Researcher: How does a nanobody grip a site where greasy helix side chains sit among charged residues and loops with exposed backbone? It has to cover the nonpolar patches without stranding polar groups. Our target is a Eubacteriales redox-active protein of the C_GCAxxG_C_C family.

Target sequence: MKRLAYKYYCEGYGCGQCIIKAADEKYGLNLNSDLLRAAGALGNGCGYGGICTALTSAIMIFGIMFDEITAKSLRITFLEDFNGKYNNFNCCSLSAKFDCGDIIEYAADIADRLIAAELEKNHSSRL

Starting nanobody: QVQLVESGGGLVQAGGSLRLSCAASRRSVNIRVMAWFRQAPGKEREFVAKILLSDGTTTYGDSVKGRFTISRDKGKNTVYLQMDSLKPEDTAVYYCAATVSVRGLYRPEDYMYWGQGTQVTVSS

Computed backbone of the complex, before any changes:
């Protein structure tokens, strides 16, 4: 997801849209275009510099791929990891101090590692 | 944690019918596709059929098209394989498989979750 999310960022997609497109491409989800449009509307921390849309979009992917209990557990681990590096969740604070491309890559990398690990818990070989 | 449990295997005469079932339990993962594969002795696993759980779109392997029907219980992670006009060549262990991707899905490597298999034996 990390490299795909940065690619979409360079193509001019919004922060949340980059995460959604990267997940959709990597995991073959065939997500509805309405989700992508909705994520676009939530850009720039809902237009008020609130919570980073790359973070909220990653959490939405957890809810799409897993049940609500699991998605909420992954959300906790995801936000703790991100906070450990950036010490902030707000678009205004993050964009004032850091490159949004680096934020998108890091959010995508955490999300991808958590998704892959959760899927692997139930993975069985072909015999 | 996803668990797949197959049932309905057994011995049947050529030209007969069987219905296999596969139930997915412990559904922490949103499964999008379920499929049937089969493995005859000394052969690789062969794609039999798949179904997209969202809309019921089905796809069949060429060797079973027109004889086998994959179906699902709407709103449940349970699928069935109705096998009609059975031939001795259909003798195999039948495996249920599941995954989160909707893309490709003709190879065993495309599936993340597997049942233990159920034996189907077709006598001449």
């Amino acid at each position: 997801m990390k490299r795909l999310a940065y690619k979409y960022y360079c193509e001019g997609y919004g922060c949340g849209q980059c995460i959604i497109k990267a997940a959709d491409e990597k995991y073959g989800l065939n997500l509805n275009s309405d989700l992508l449009r909705a994520a676009g509307a939530l850009g720039n921390g809902c237009g008020y510099g609130g919570i980073c849309t790359a973070l909220t979009s990653a959490i939405m992917i957890f809810g799409i791929m897993f049940d609500e209990i699991t998605a909420k557990s992954l959300r906790i681990t995801f936000l703790e990891d991100f906070n450990g590096k950036y010490n902030n969740f707000n678009c205004c604070s993050l964009s004032a101090k850091f490159d949004c491309g680096d934020i998108i890559e890091y959010a995508a990398d955490i999300a991808d590692r958590l998704i892959a690990a959760e899927l692997e818990k139930n993975h069985s070989s072909r015999l | 944690q996803v668990q797949l449990v197959e049932s309905g295997g057994g011995l049947v005469q050529a030209g007969g019918s069987l219905r296999l079932s596969c139930a997915a339990s412990r559904r922490s993962v949103n499964i999008r596709v379920m499929a049937w594969f089969r493995q005859a002795p000394g052969k690789e696993r062969e794609f039999v059929a798949k179904i997209l759980l969202s809309d019921g779109t089905t796809t069949y392997g060429d060797s079973v098209k027109g004889r086998f029907t994959i179906s699902r219980d709407k709103g449940k992670n349970t699928v069935y394989l109705q096998m009609d006009s059975l031939k001795p060549e259909d003798t195999a262990v039948y495996y249920c498989a599941a995954t989160v991707s909707v893309r490709g899905l003709y190879r065993p490597e495309d599936y993340m979750y597997w049942g233990q298999g159920t034996q189907v034996t077709v006598s001449s």

Modeller: All structures and binding effects here are model predictions, not experimental findings. Numbering runs sequentially along each chain, without an antibody scheme. Each candidate is compared with the template, the best design so far.

Researcher: Is S101->A + P108->V, in the binder's CDR3, deleterious to binding?

Modeller: Yes, it is predicted to be severely so, and the candidate has no reliable placement. In the template, S101 only grazes target Y27 and G28, and P108 has no lasting contact. Losing a hydroxyl or proline's rigidity might unsettle the loop, but the contacts don't explain it.

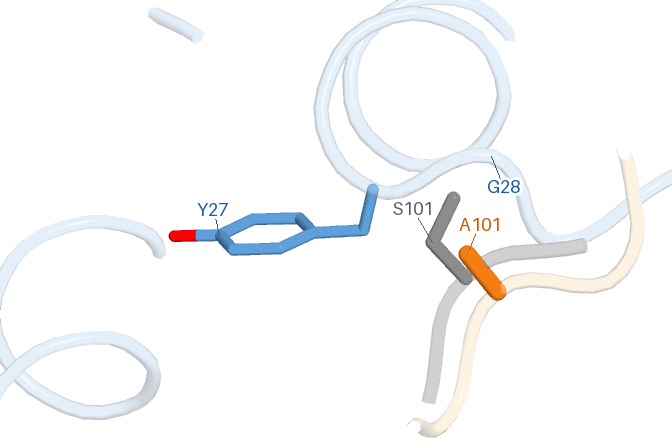
S101->A beside target Y27 and G28, with the old side chain gray, the new one orange and target residues blue. In every panel, a dashed line is a polar contact in that particular model; only those that persist from model to model count as bonds in the text.

Researcher: What verdict would you give S28->G + N30->R + E109->D + Y113->H?

Modeller: Very unfavourable; predicted binding drops and the docking becomes uncertain. In CDR1, S28 and N30 hydrogen-bond to the backbone of target D67, I64 and M65, while Y113 in CDR3 lies against target N122 and H123. Flexible glycine or bulky arginine could disturb that backbone pairing, though no change is isolated.

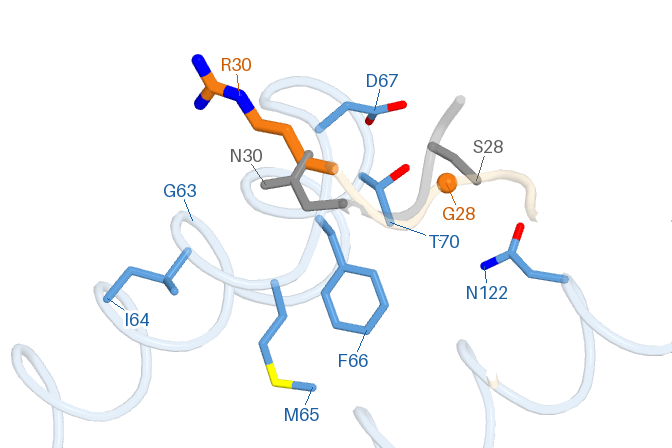
N30->R and S28->G near target I64, M65, F66 and D67.

Researcher: How does G104->Y + M112->Y change affinity?

Modeller: It probably leaves it unchanged, by the prediction. Binder position 104 stays off the target. Tyrosine 112 covers target L119 as methionine does, so either large side chain seems to serve, and its backbone bond moves from target S124 to H123. The template stays.

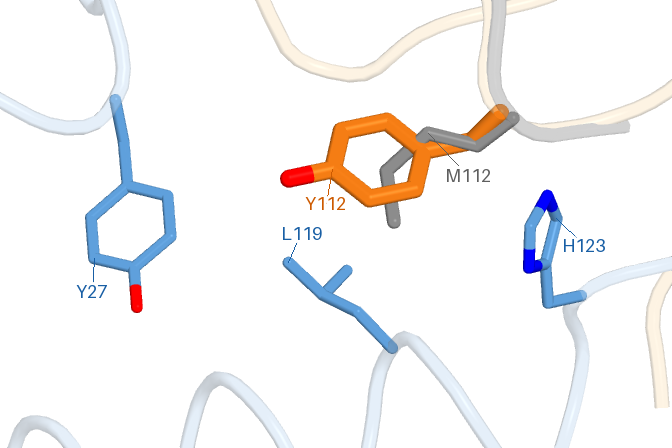
M112->Y with target Y27, L119 and H123.

Researcher: Pick the word for V100->I + S101->A: stronger or weaker?

Modeller: Much weaker in the model, with no dependable arrangement. The template's V100 rests against target L119, where an extra carbon might crowd it. But S101->A appears in an earlier setback too, so isoleucine may be blameless.

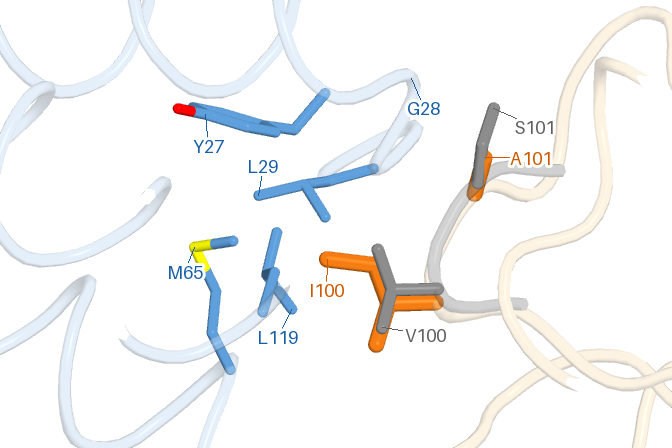
V100->I and S101->A near target Y27, G28, M65 and L119.

Researcher: If we swap in N30->V, does the binder hold on any differently?

Modeller: Yes, it is predicted to hold better. Valine keeps the backbone pairing and contact with target M65 and also reaches target F66. Asparagine's bond to the target I64 backbone goes, but binder R32 takes up that partner, while binder V2 slips off target N122. A nonpolar side chain plausibly suits this methionine and phenylalanine patch better than an amide. This becomes the template.

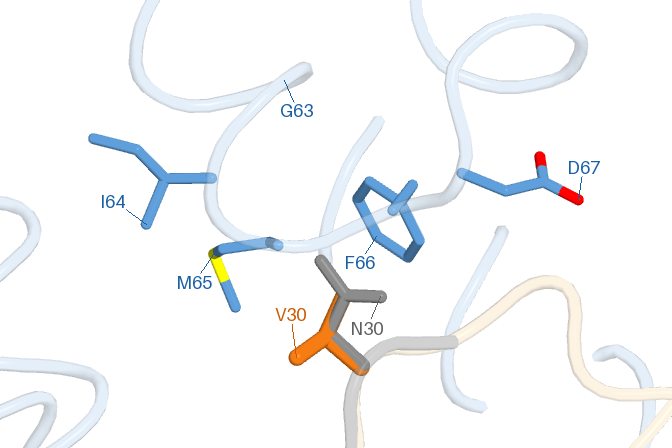
N30->V beside target I64, M65 and F66.

Researcher: Is S28->P + V30->A + V100->G + R103->N deleterious?

Modeller: Yes, heavily, according to the model, which cannot settle on a complex. Proline lacks the backbone NH that could serve the pairing with target D67. Alanine and glycine offer less surface to target M65, F66 and L119, and asparagine lacks R103's reach toward the backbone of target E25 and K26. Any of these could matter.

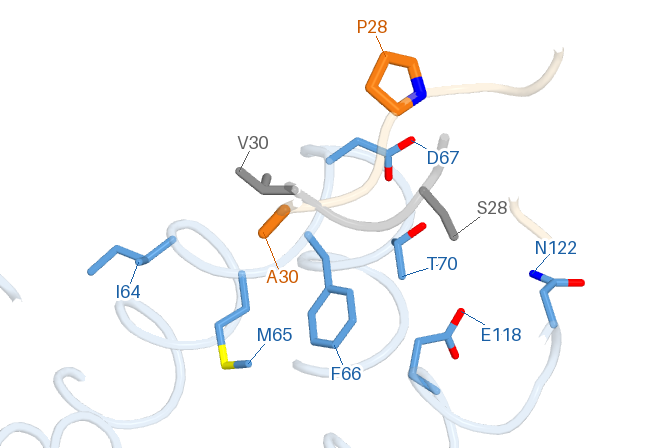
S28->P and V30->A, overlaid on the template's pose, near target M65, F66 and D67.

Researcher: Your verdict on S101->N + R107->K + D110->E + M112->Y?

Modeller: Neutral; computed binding is flat, so the template stands. N101 leans on target Y27, Y112 still covers target L119, and the charge-preserving changes stay clear of the target. Binder R103 loses its bond to target E25, and Y113 its contact with target N122 and H123, so gains and losses may cancel.

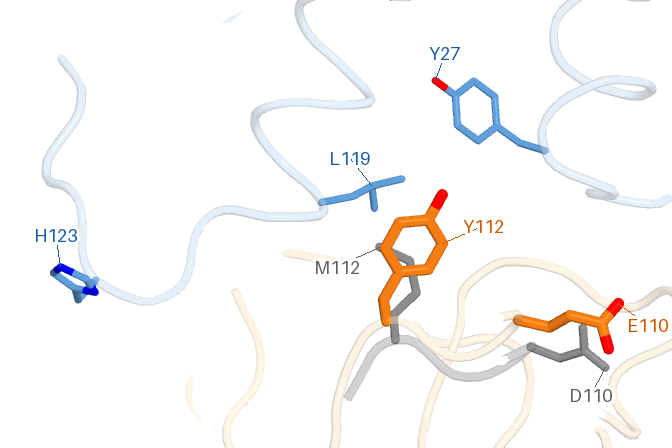
M112->Y and D110->E with target Y27, L119 and H123.

Researcher: What does V102->S + M112->W do to affinity?

Modeller: The prediction is that it lowers it. Serine keeps valine's backbone bond to target G28, and tryptophan touches target H123 as well as L119 and pairs with the S124 backbone. Those contacts don't explain the decline. Valine's preference for an extended backbone may be missed, or the indole may fit awkwardly.

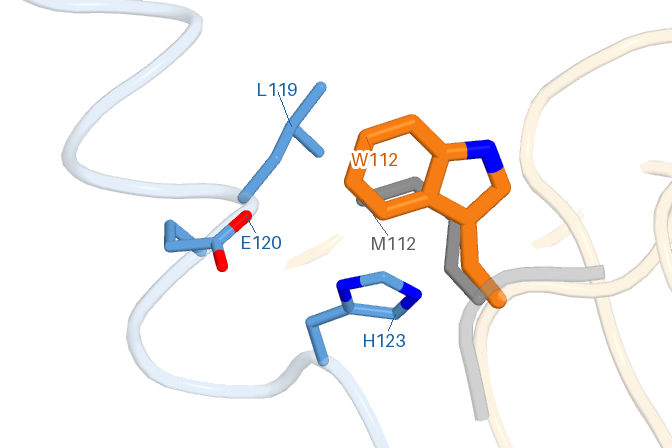
M112->W against target L119, E120 and H123.

Researcher: Stronger or weaker with E109->S + M112->Y?

Modeller: Stronger, as modelled, and both changes enter the template. The ring of Y112 meets target L119 and H123, though methionine's backbone bond to H123 goes and binder Y113 also leaves that histidine. Position 109 has no lasting contact either way. Earlier candidates with Y112 are neutral, so removing the glutamate may contribute, but neither change is tested alone.

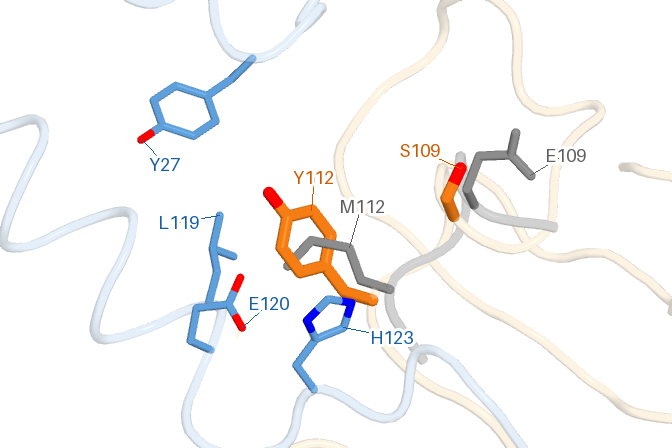
M112->Y and E109->S with target L119, E120 and H123.

Researcher: With S28->A + R32->G + S101->A + Y112->V, does the hold change?

Modeller: Yes, the binder is predicted to lose hold badly and has no clear position. In the template, R32 touches target L29 and bonds to the target I64 backbone, S101 bonds to the target G28 backbone, and Y112 covers target L119 and H123. Trimming them together probably removes both hydrogen-bond donors and nonpolar cover.

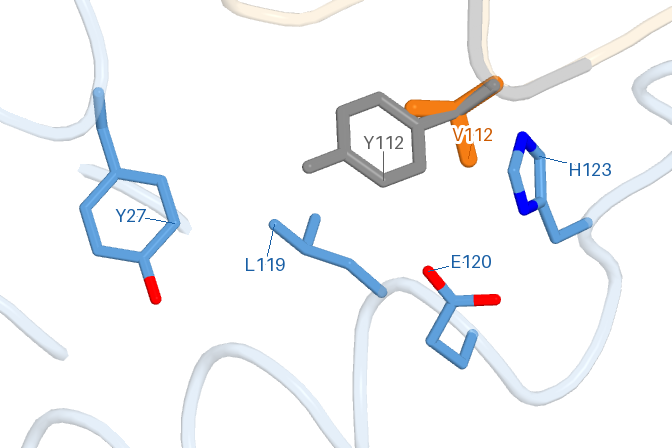
Y112->V, overlaid on the template's pose, near target L119 and H123.

Researcher: Is S28->K + V100->P + L105->G + Y106->E deleterious?

Modeller: No, it is predicted to be advantageous, and all of these carry forward. K28 keeps the backbone pairing with target D67, and P100 keeps contact with target L119. Positions 105 and 106 remain off the target. Binder Q1 gains contact and a hydrogen bond with target E118, while R103 leaves target G28. Proline may stiffen CDR3, and lysine may suit the acidic surroundings, but credit can't be divided.

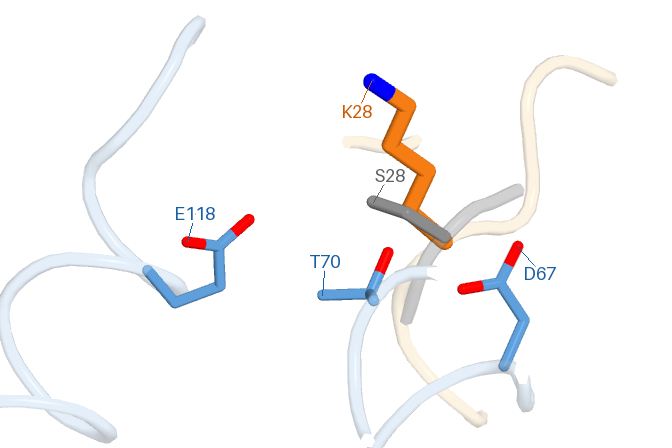
S28->K near target D67, T70 and E118.

Researcher: How would you judge Y112->S?

Modeller: Strongly unfavourable; predicted binding falls a long way. Tyrosine lies against target L119, whereas serine makes no lasting contact. Binder Q1 also eases off target E118, and new contacts from binder V102 to target G28 and N30 don't compensate. Since this change stands alone, it suggests that 112 needs enough bulk to cover the leucine.

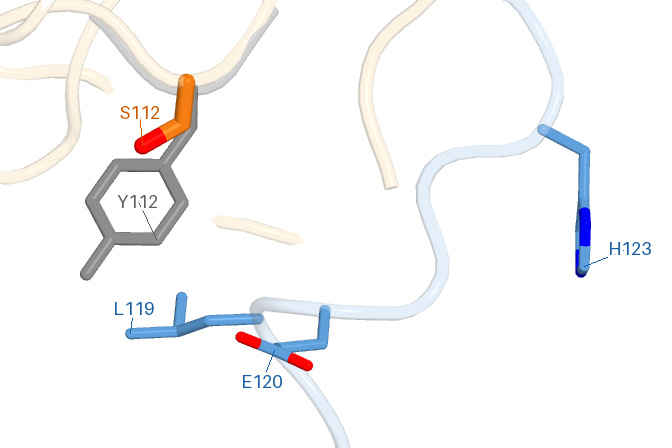
Y112->S beside target L119, E120 and H123.

Researcher: How is affinity affected by R32->H + S101->R + R103->G + Y112->W?

Modeller: It is expected to fall steeply, with no trustworthy docking. The template's R32, S101 and R103 bond to target backbone at I64, Y27, and E25 and K26, respectively. Histidine is shorter, glycine has no side chain, and arginine may overfill serine's place. Tryptophan's share is unclear.

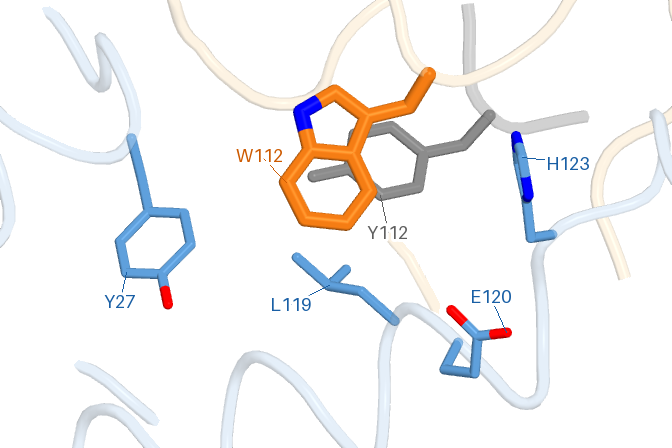
Y112->W near target Y27, L119 and H123.

Researcher: Is binding stronger or weaker with R32->M + R103->S + Y112->R + Y113->A?

Modeller: Far weaker in the prediction, and the orientation is unresolved. Methionine cannot donate R32's hydrogen bond, and serine is probably too short to replace R103. Both tyrosines engaging target L119 go as well, one replaced by a charge, so there are several possible causes.

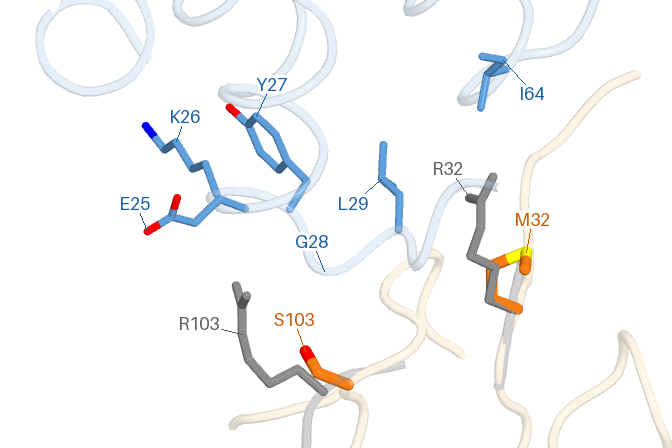
R103->S and R32->M, overlaid on the template's pose, near target E25, K26, L29 and I64.

Researcher: Does swapping in S101->G alter the grip?

Modeller: Yes, the modelled grip loosens. Serine hydrogen-bonds to the backbone of target Y27, while glycine merely brushes Y27 and G28. Losing the hydroxyl and adding flexibility are plausible costs. A need for a small polar group would also fit the tolerated asparagine and the poor alanine candidates.

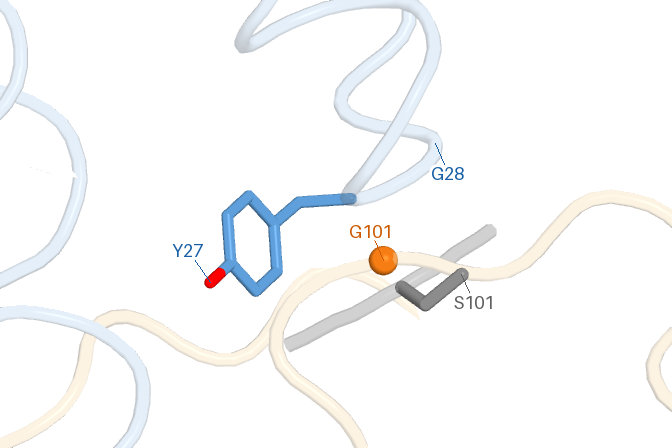
S101->G beside target Y27 and G28.

Researcher: Is P100->N + S101->I + Y111->Q + Y112->F harmful to binding?

Modeller: Yes, the predicted harm is large, and no convincing complex emerges. Asparagine puts a polar group where proline meets target L119, and isoleucine has no hydroxyl for the target Y27 backbone. Y111 only skims target H123, and phenylalanine keeps the ring at 112, so I suspect 100 and 101, without proof.

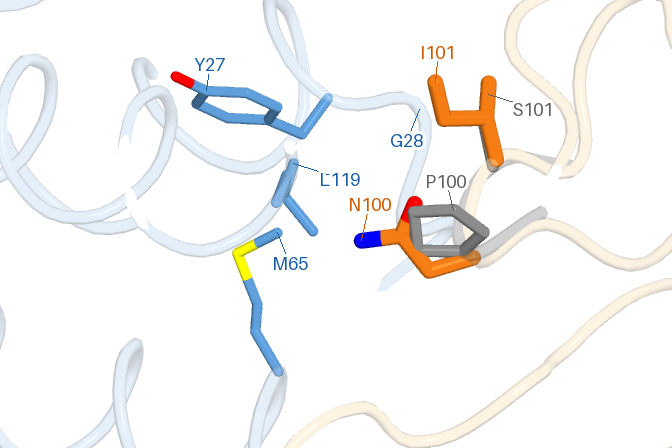
P100->N and S101->I, overlaid on the template's pose, near target Y27, G28 and L119.

Researcher: What is the verdict on Y112->F + Y113->Q?

Modeller: Very unfavourable; computed binding goes well down. F112 still covers target L119 and adds contacts with N122, H123 and S124. However, Q113 bonds to the backbone of target N122 instead of L119, and binder Q1 loses target E118. The interface seems to shift, though either change could be responsible.

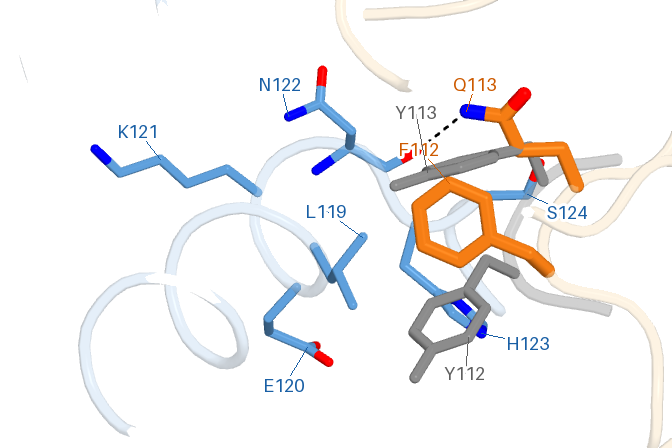
Y112->F and Y113->Q with target L119, N122, H123 and S124.

Researcher: Which design comes out best overall?

Modeller: The one carrying S28->K + N30->V + V100->P + L105->G + Y106->E + E109->S + M112->Y. It is predicted to bind far better than the start, with moderate confidence in its interface.

Final nanobody: QVQLVESGGGLVQAGGSLRLSCAASRRKVVIRVMAWFRQAPGKEREFVAKILLSDGTTTYGDSVKGRFTISRDKGKNTVYLQMDSLKPEDTAVYYCAATPSVRGGERPSDYYYWGQGTQVTVSS

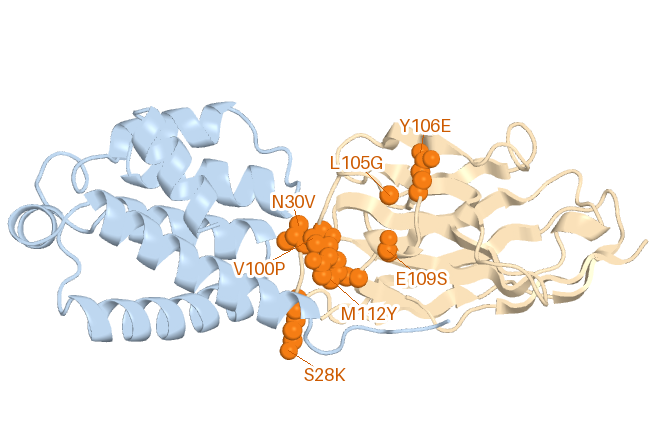
The final complex, with the target pale blue, the binder pale orange and side chains that differ from the start as orange spheres.

Researcher: So what does this target want from a binder?

Modeller: The predictions favour nonpolar cover bordered by hydrogen bonds to target backbone. Binder V29, P100 and a large side chain at 112, here tyrosine, surround target L119, while valine at binder position 30 suits target M65 and F66. Backbone pairing at binder 28, 30 and 102 holds target D67, M65 and G28. A small polar residue at 101 serves target Y27, and R32, R103 and Y113 supply further bonds to target backbone.

The evidence is cleanest for V30 and against serine at 112 or glycine at 101. Replacing R32, R103 or Y113 also looks risky, though that rests on combined changes. Avoid trading these anchors for extra contacts around target H123, which do not reliably improve predicted binding.